The target is a bacterial thioredoxin-like fold domain-containing protein.

Target sequence: MTFGEGNKNVYVFVDLNCPACQHEFNFILKSAKSHQTKVTFIPVAFVKPKDSVDKAVALLSVIENKERQALLHRLIQNQPFSALITDSHTSNREGALALKANMTAFFEQPNPVTPYIVTLTERGYQRIGTTNRDTIEKIFVHSIPSASSMKQSEARDIQQR

Starting minibinder: MLSVKDLIKFIIEKMDKKEKEWEKNGIAKYNPEIYKSFKKMFKDFKKEVKENPNYKDLVKDYI

Modelled complex:
Amino acid sequence: MTFGEGNKNVYVFVDLNCPACQHEFNFILKSAKSHQTKVTFIPVAFVKPKDSVDKAVALLSVIENKERQALLHRLIQNQPFSALITDSHTSNREGALALKANMTAFFEQPNPVTPYIVTLTERGYQRIGTTNRDTIEKIFVHSIPSASSMKQSEARDIQQR
Amino acid sequence: MLSVKDLIKFIIEKMDKKEKEWEKNGIAKYNPEIYKSFKKMFKDFKKEVKENPNYKDLVKDYI
């Protein structure tokens, strides 16, 4: 799901139950807006086995970006939602496959901790897991224009490029 | 078929592989704080899996 406007893109791997992600979410959105940068959140699930998976699949199963934005706000504040996946059968196969792809890309990163921030800079792709707000701000300062908007496979593309 | 259980199993496999990778490539030695943080996260993840009757078989005799 993508927030903001502009020709620069920042990607953030998040677990919706990660306290650091919850705490820094609004700051990341503010930084993206201040730097006219699109920020795309990439859901992963490793903090709480069932709950993180349920939240991530629910989010990844929604197609409309504005609906995804609203759901992300609810989930990161731990507000009620409907789980879309069950133990016996997935209720949305595409969302589950997207989570699997996101987890693959996340654990292929050198230091996979959330929030994990990826953007294109003049030196190539910068990849860093951080909770330091000055570091986050510098990432937005150094981001340069890149290809816009992503489908569910964007995490793998970032990893391999 | 991708159930919640299938996804949890996949996540455990990825975390286990990453832990072993860090032990082999020396990151556990050169950056022990990030390795300790990861190990705690993985331990807590597995503890929650073990506490759920539907998923506890995914965490074998982890010693």

Every structure described here, and every gain, loss or tie, is a computational estimate rather than a measurement.

The first variant, Leu2Trp/Trp22Gln, underperforms the starting design in silico. In the binder's opening loop, Leu2 lies against target Ala96, Leu97 and Lys100, and the bulkier tryptophan loses Leu97. On helix 1, Trp22 covers target Pro112, whereas glutamine only grazes Pro110. Either loss of nonpolar contact could be responsible. The starting design remains the incumbent, the best so far.

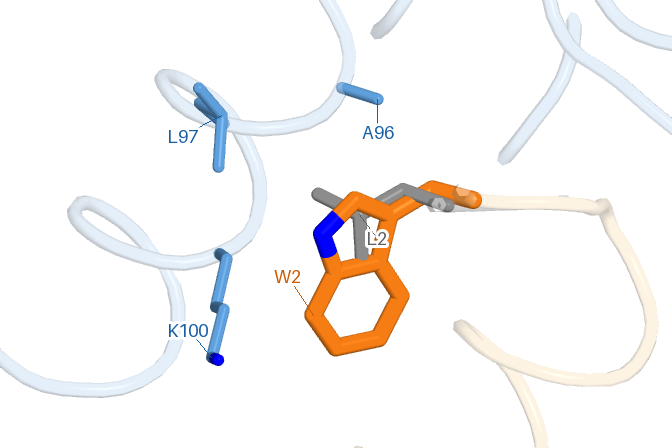
Leu2Trp beside target Ala96, Leu97 and Lys100, with the old side chain gray, the new one orange and target residues blue. The close-ups each come from a single predicted structure, whose polar contacts are dashed; the description keeps to bonds found in a majority of the models.

Ile8Tyr/Trp22Ser brings a large predicted loss. The variant cannot be placed reliably on the target, so its contacts are unknown. Ile8, on helix 1, rests against target Pro49, where tyrosine may be too large, while serine removes the ring that covers Pro112.

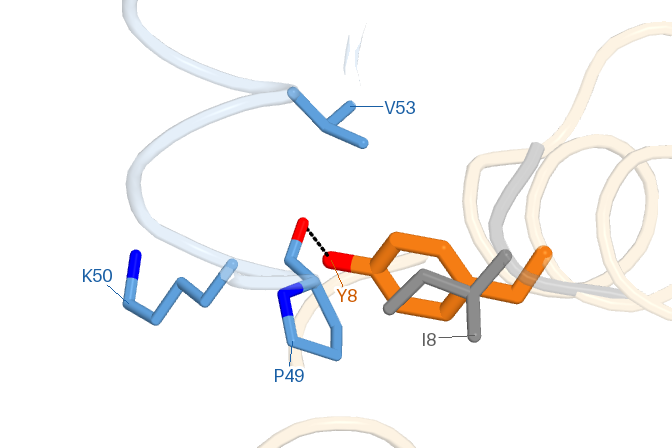
Ile8Tyr with target Pro49, Lys50 and Val53.

Met15Phe/Met41Gln is predicted to strengthen binding. On helix 1, Phe15 keeps methionine's partners, target Phe46 and Phe107, but offers them a rigid aromatic ring. On helix 2, Gln41 still touches Phe46 and adds a hydrogen bond to its backbone. Binder Glu48 also gains a salt bridge to target Lys48. Both edits make chemical sense, though their contributions cannot be separated, and both enter the new incumbent.

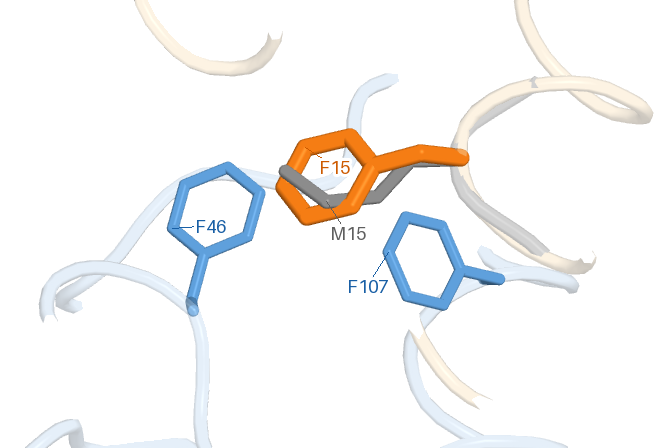
Met15Phe with target Phe46 and Phe107.

Val4Thr/Gln41Glu is predicted to be very harmful. At the start of helix 1, threonine gives up valine's contact with target Ile85 but hydrogen-bonds to Asp54 and the Thr86 backbone. Glu41 loses the bond to the target's Phe46 backbone. Glutamine's amide can donate a hydrogen to a backbone carbonyl and a charged glutamate cannot, which may explain the loss.

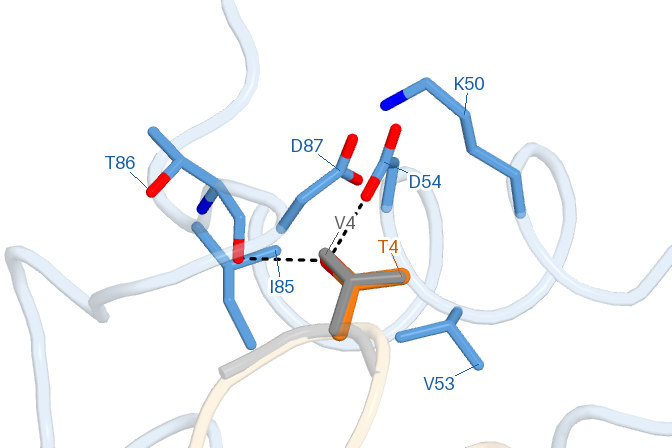
Val4Thr among target Lys50, Val53, Asp54, Ile85, Thr86 and Asp87.

Phe10His/Gln41Thr also underperforms the incumbent by a wide margin in silico. On helix 1, histidine still meets target Lys100, but its smaller, more polar ring may cover the lysine's hydrocarbon stem less well. Thr41 touches target Phe46 without the backbone hydrogen bond, perhaps because it is too short.

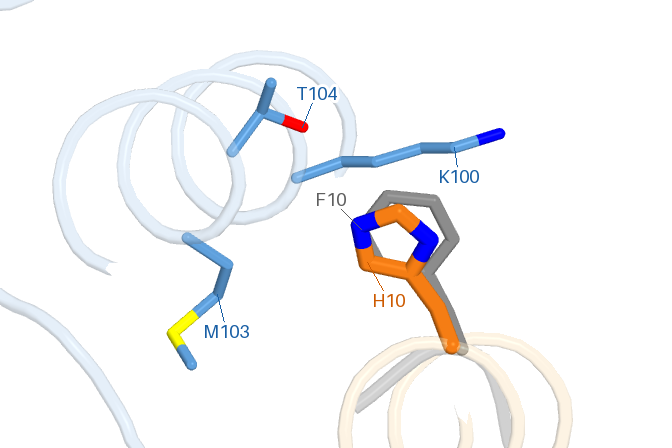
Phe10His near target Lys100, Met103 and Thr104.

For Leu2Met/Leu7Phe/Ile8Val/Glu48Phe, the result is a large predicted loss, with no dependable model of the complex. Binder Leu7 normally sits among target Val53, Ala96 and Lys100, where phenylalanine might crowd it. The variant also shortens the side chain against target Pro49 and removes the charge that pairs with Lys48, so no single cause stands out.

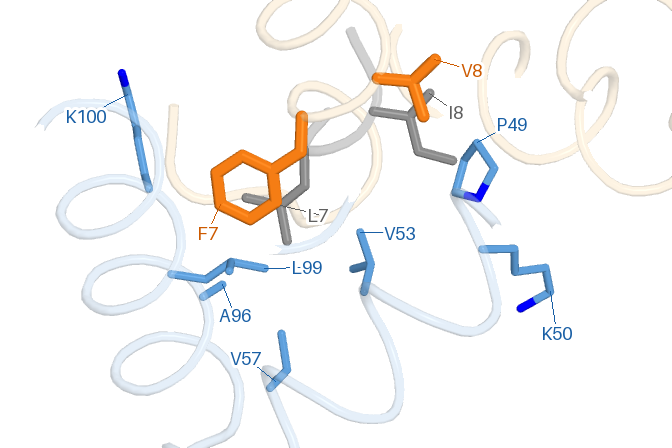
Leu7Phe and Ile8Val near target Pro49, Val53, Ala96 and Lys100.

Leu7Ile/Phe15Tyr is predicted to weaken binding. Isoleucine branches closer to the backbone than leucine, and it trades target Lys100 for Ile85 and Leu99. Tyr15 keeps both aromatic partners and adds a hydrogen bond to the target's Phe46 backbone. The new contacts look reasonable but bring no net benefit.

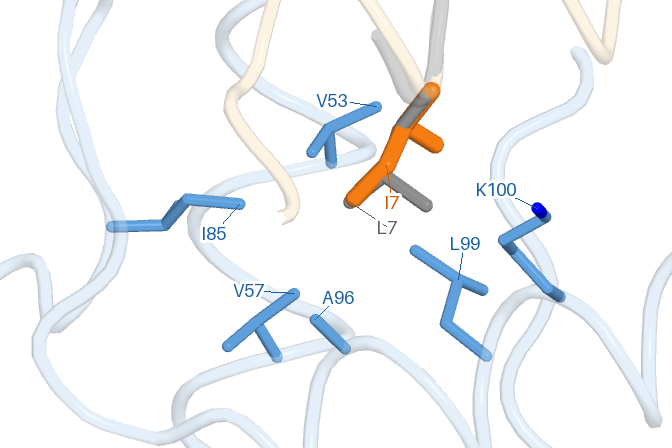
Leu7Ile among target Val53, Ile85, Ala96, Leu99 and Lys100.

Phe15Tyr/Ile34Ala is predicted to be harmless, roughly tying the incumbent, which stays. Tyr15 makes the same contacts as before, while alanine on helix 2 nearly loses Ile34's contact with target Asn111. Unless the two effects cancel, tyrosine is tolerated and that contact matters little. This points toward Leu7Ile as the cause of the previous loss.

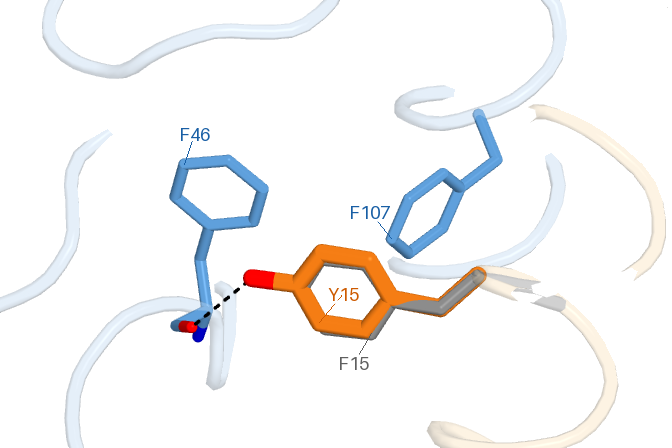
Phe15Tyr with target Phe46 and Phe107.

Lys14Arg/Lys18Arg/Phe45Trp/Glu48Arg is predicted to weaken binding greatly, and its placement is too uncertain to interpret. In the incumbent, Lys14 lies along target Thr104 and Phe107, Lys18 hydrogen-bonds to the backbone of Phe107 and Gln109, and Phe45 touches Phe46 and Pro49. All three binder residues grow, and Arg48 would put a positive charge near target Lys48. Crowding and repulsion are both plausible.

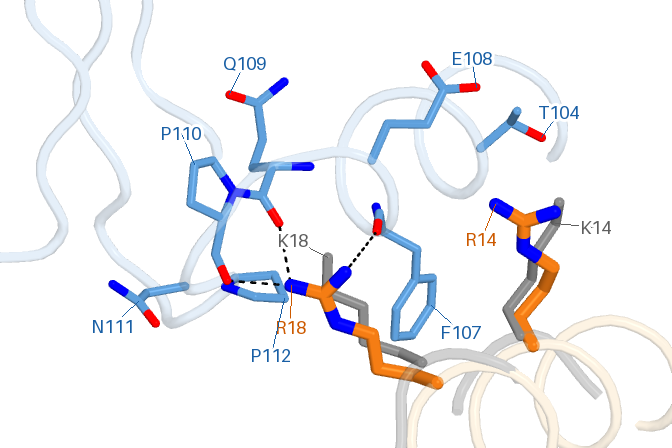
Lys14Arg and Lys18Arg along target Thr104, Phe107, Gln109 and Pro112.

Ser3Thr/Val4Thr/Ala28Ser/Ser37Asn outperforms the incumbent in silico and replaces it. Of the four new residues, only Thr4 contacts the target consistently. It gives up Ile85 and Thr86, keeps Lys50 and Val53, and hydrogen-bonds to Asp54. Threonine has valine's shape plus a hydroxyl, which could suit this partly polar spot. The credit remains shared, but the gain suggests that Gln41Glu was the liability when Thr4 first appeared.

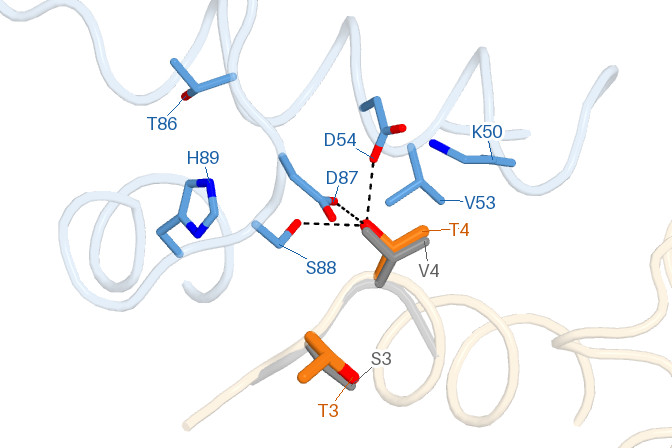
Ser3Thr and Val4Thr near target Lys50, Val53, Asp54 and Thr86.

Leu7Ile/Gln41Glu gives a predicted loss. Ile7 again exchanges target Lys100 for Ile85 and Leu99, and Glu41 again lacks the hydrogen bond to the Phe46 backbone. Both changes echo earlier losses, though this pairing cannot show which costs more.

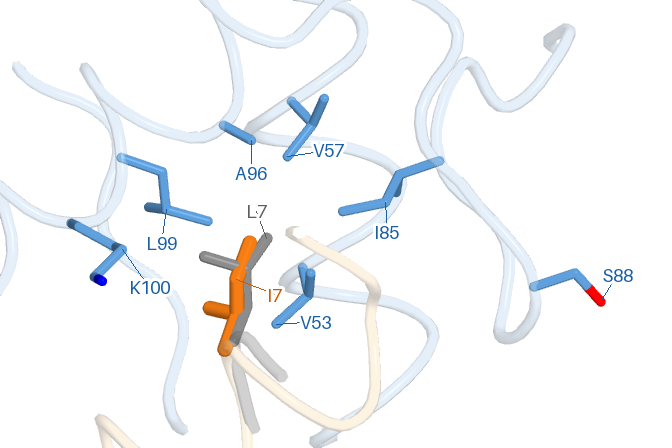
Leu7Ile with target Val53, Ile85, Ala96, Leu99 and Lys100.

Leu2Pro/Phe10Thr/Phe15Ile/Ile34Thr falls far short of the incumbent in silico. Pro2 gains a backbone hydrogen bond to target Thr90 but keeps only Ala96 of leucine's partners. The other three residues retain their neighbours with smaller side chains. Losing two aromatic rings probably leaves target Lys100, Phe46 and Phe107 less well covered, even though each is still touched.

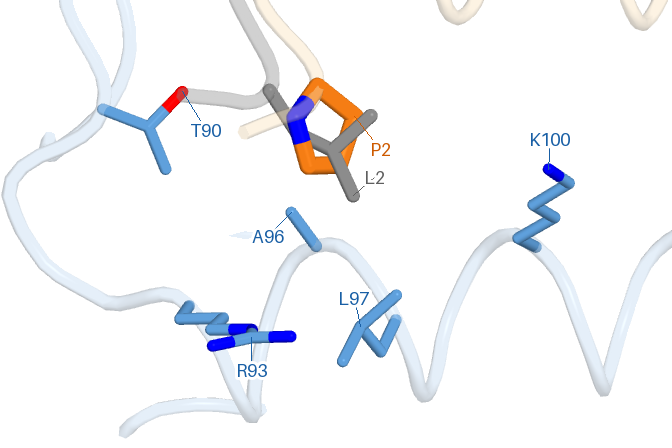
Leu2Pro near target Thr90, Ala96, Leu97 and Lys100.

Phe10His/Ile11Val/Phe15Met/Glu48Thr is predicted to be strongly harmful. On helix 1, His10 stays by target Lys100, and Val11 keeps Met103 while adding Phe46. Met15 retains its partners without a ring, and Thr48 loses the salt bridge to target Lys48. The weaker prediction may reflect reduced nonpolar surface, the lost charge pair, or both.

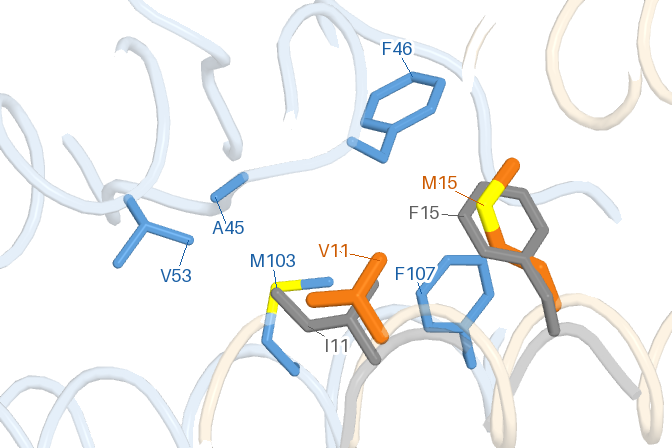
Ile11Val and Phe15Met near target Ala45, Phe46, Met103 and Phe107.

With Leu2Ala/Phe15Arg, binding is predicted to weaken sharply. Alanine only brushes target Ala96 and no longer reaches Leu97 or Lys100. Arg15 hydrogen-bonds to the target's Phe46 backbone, but binder Gln41 loses its own bond there. Arginine also places a charge by target Phe46 and Phe107, which seem to prefer an uncharged ring.

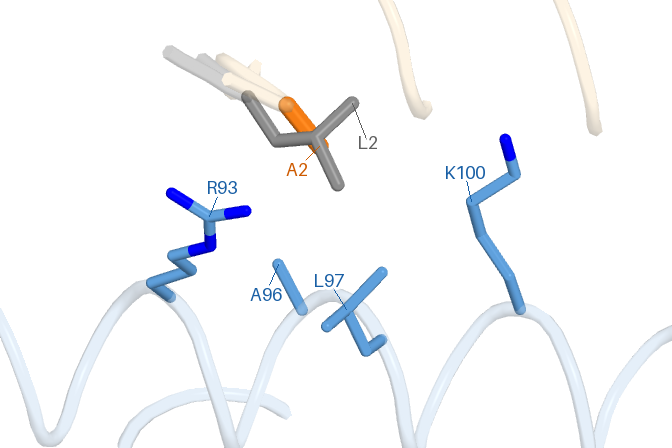
Leu2Ala beside target Arg93, Ala96, Leu97 and Lys100.

Leu7Ile/Phe15Ile produces a large predicted loss. Ile7 shifts toward target Ile85 and Leu99 as before, Ile15 still touches Phe46 and Phe107, and binder Glu48 loses its salt bridge. Leu7Ile cost less when paired with Tyr15, albeit on an earlier incumbent. That suggests position 15 benefits from an aromatic ring and not just from being hydrophobic.

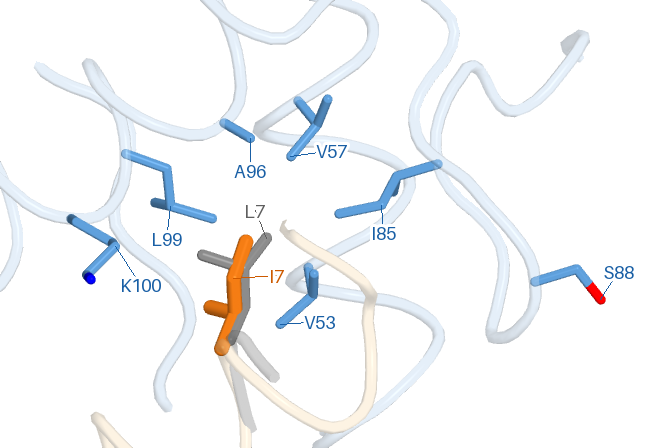
Leu7Ile surrounded by target Val53, Val57, Ile85, Ala96, Leu99 and Lys100.

Met1His/Trp22Phe is predicted to be helpful and becomes the incumbent. Met1 only skims target Thr90 and Arg93, and histidine makes no lasting contact. Phe22 lightly touches target Pro110 and Pro112, whereas tryptophan rested firmly on Pro112. These contacts do not explain the gain.

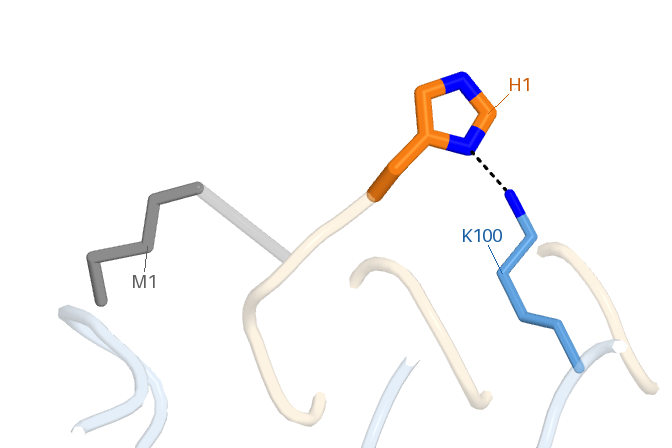
Met1His near target Lys100, with the old binder laid onto the new pose.

Lys14Arg/Phe15Tyr/Ile34Tyr/Phe45Arg underperforms severely in silico and yields no trustworthy binding arrangement. Tyr15 was tolerated earlier, so suspicion falls on the other edits. Arg45 would replace a nonpolar ring with a charge against target Phe46 and Pro49, while Arg14 and Tyr34 add bulk near target Phe107 and Asn111, respectively.

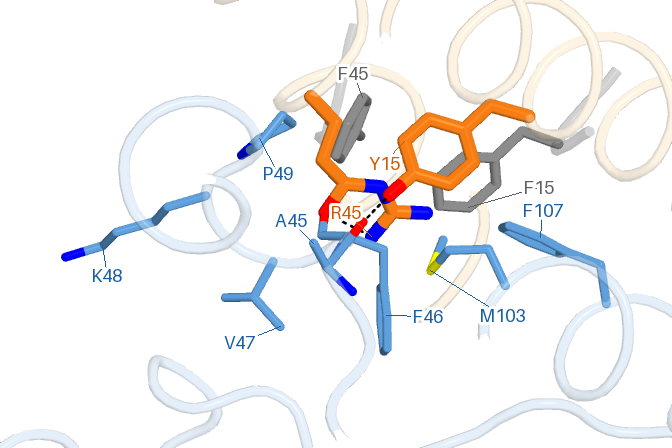
Phe15Tyr and Phe45Arg near target Phe46, Lys48, Pro49 and Phe107.

Thr3Tyr/Leu7Met/Phe15Trp/Val49Tyr leads to a large predicted loss, again without a reliable complex. In the incumbent, Thr3 touches target His89, Phe15 meets Phe46 and Phe107, and Val49 touches Pro49. Larger aromatic side chains may not fit at these sites, and Met7 lacks leucine's branched shape.

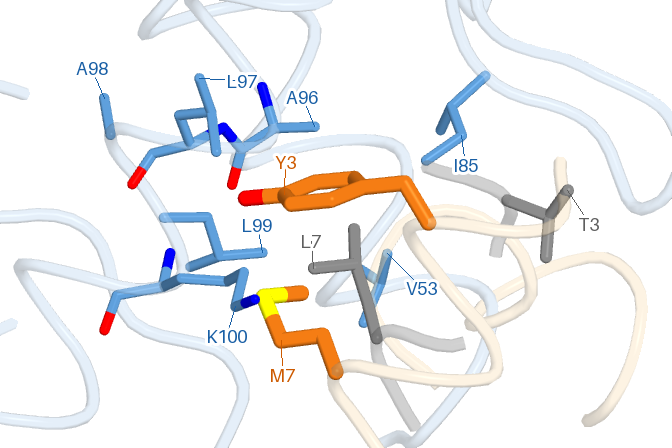
Thr3Tyr and Leu7Met near target Val53, Ile85, Ala96 and Lys100, with the variant laid onto the earlier design's pose.

The best design overall carries Met1His/Ser3Thr/Val4Thr/Met15Phe/Trp22Phe/Ala28Ser/Ser37Asn/Met41Gln. It far outperforms the starting design in silico, and its interface is modelled with confidence.

Final sequence: HLTTKDLIKFIIEKFDKKEKEFEKNGISKYNPEIYKNFKKQFKDFKKEVKENPNYKDLVKDYI

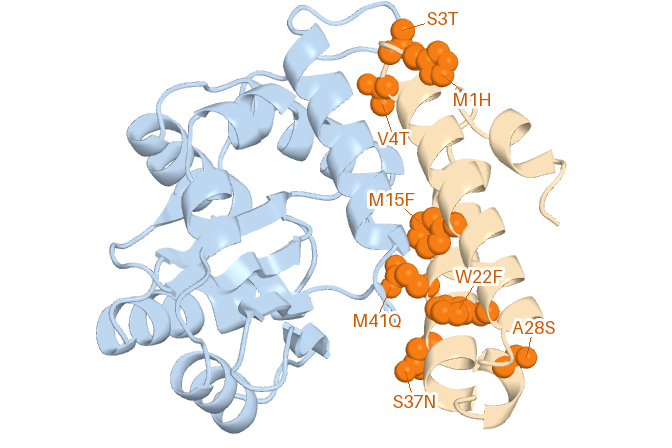
The final complex, with the target pale blue, the binder pale orange and side chains that differ from the start as orange spheres.

The predictions favor a binder that covers target Phe46 and Phe107 with an aromatic ring at position 15, phenylalanine or possibly tyrosine, and offers the Phe46 backbone a hydrogen bond from Gln41. Along helix 1, they favor Leu7 against target Val53, Ala96 and Lys100, Phe10 over Lys100, and threonine at position 4 beside Asp54. The best design also keeps Ile11 on target Met103, Lys14 and Lys18 around Phe107, and the nonpolar Ile8, Phe45 and Val49 against Pro49. Binder position 34 appears more forgiving, and the final model lacks the salt bridge between binder Glu48 and target Lys48.

The predictions argue against isoleucine at position 7, a smaller or more polar residue at 10, a nonaromatic residue at 15, and glutamate or threonine at 41. They also discourage enlarging several interface residues at once or bringing positive charge toward target Lys48 and Pro49. Because every variant combines edits, these preferences are inferences, firmest where the same pattern recurs.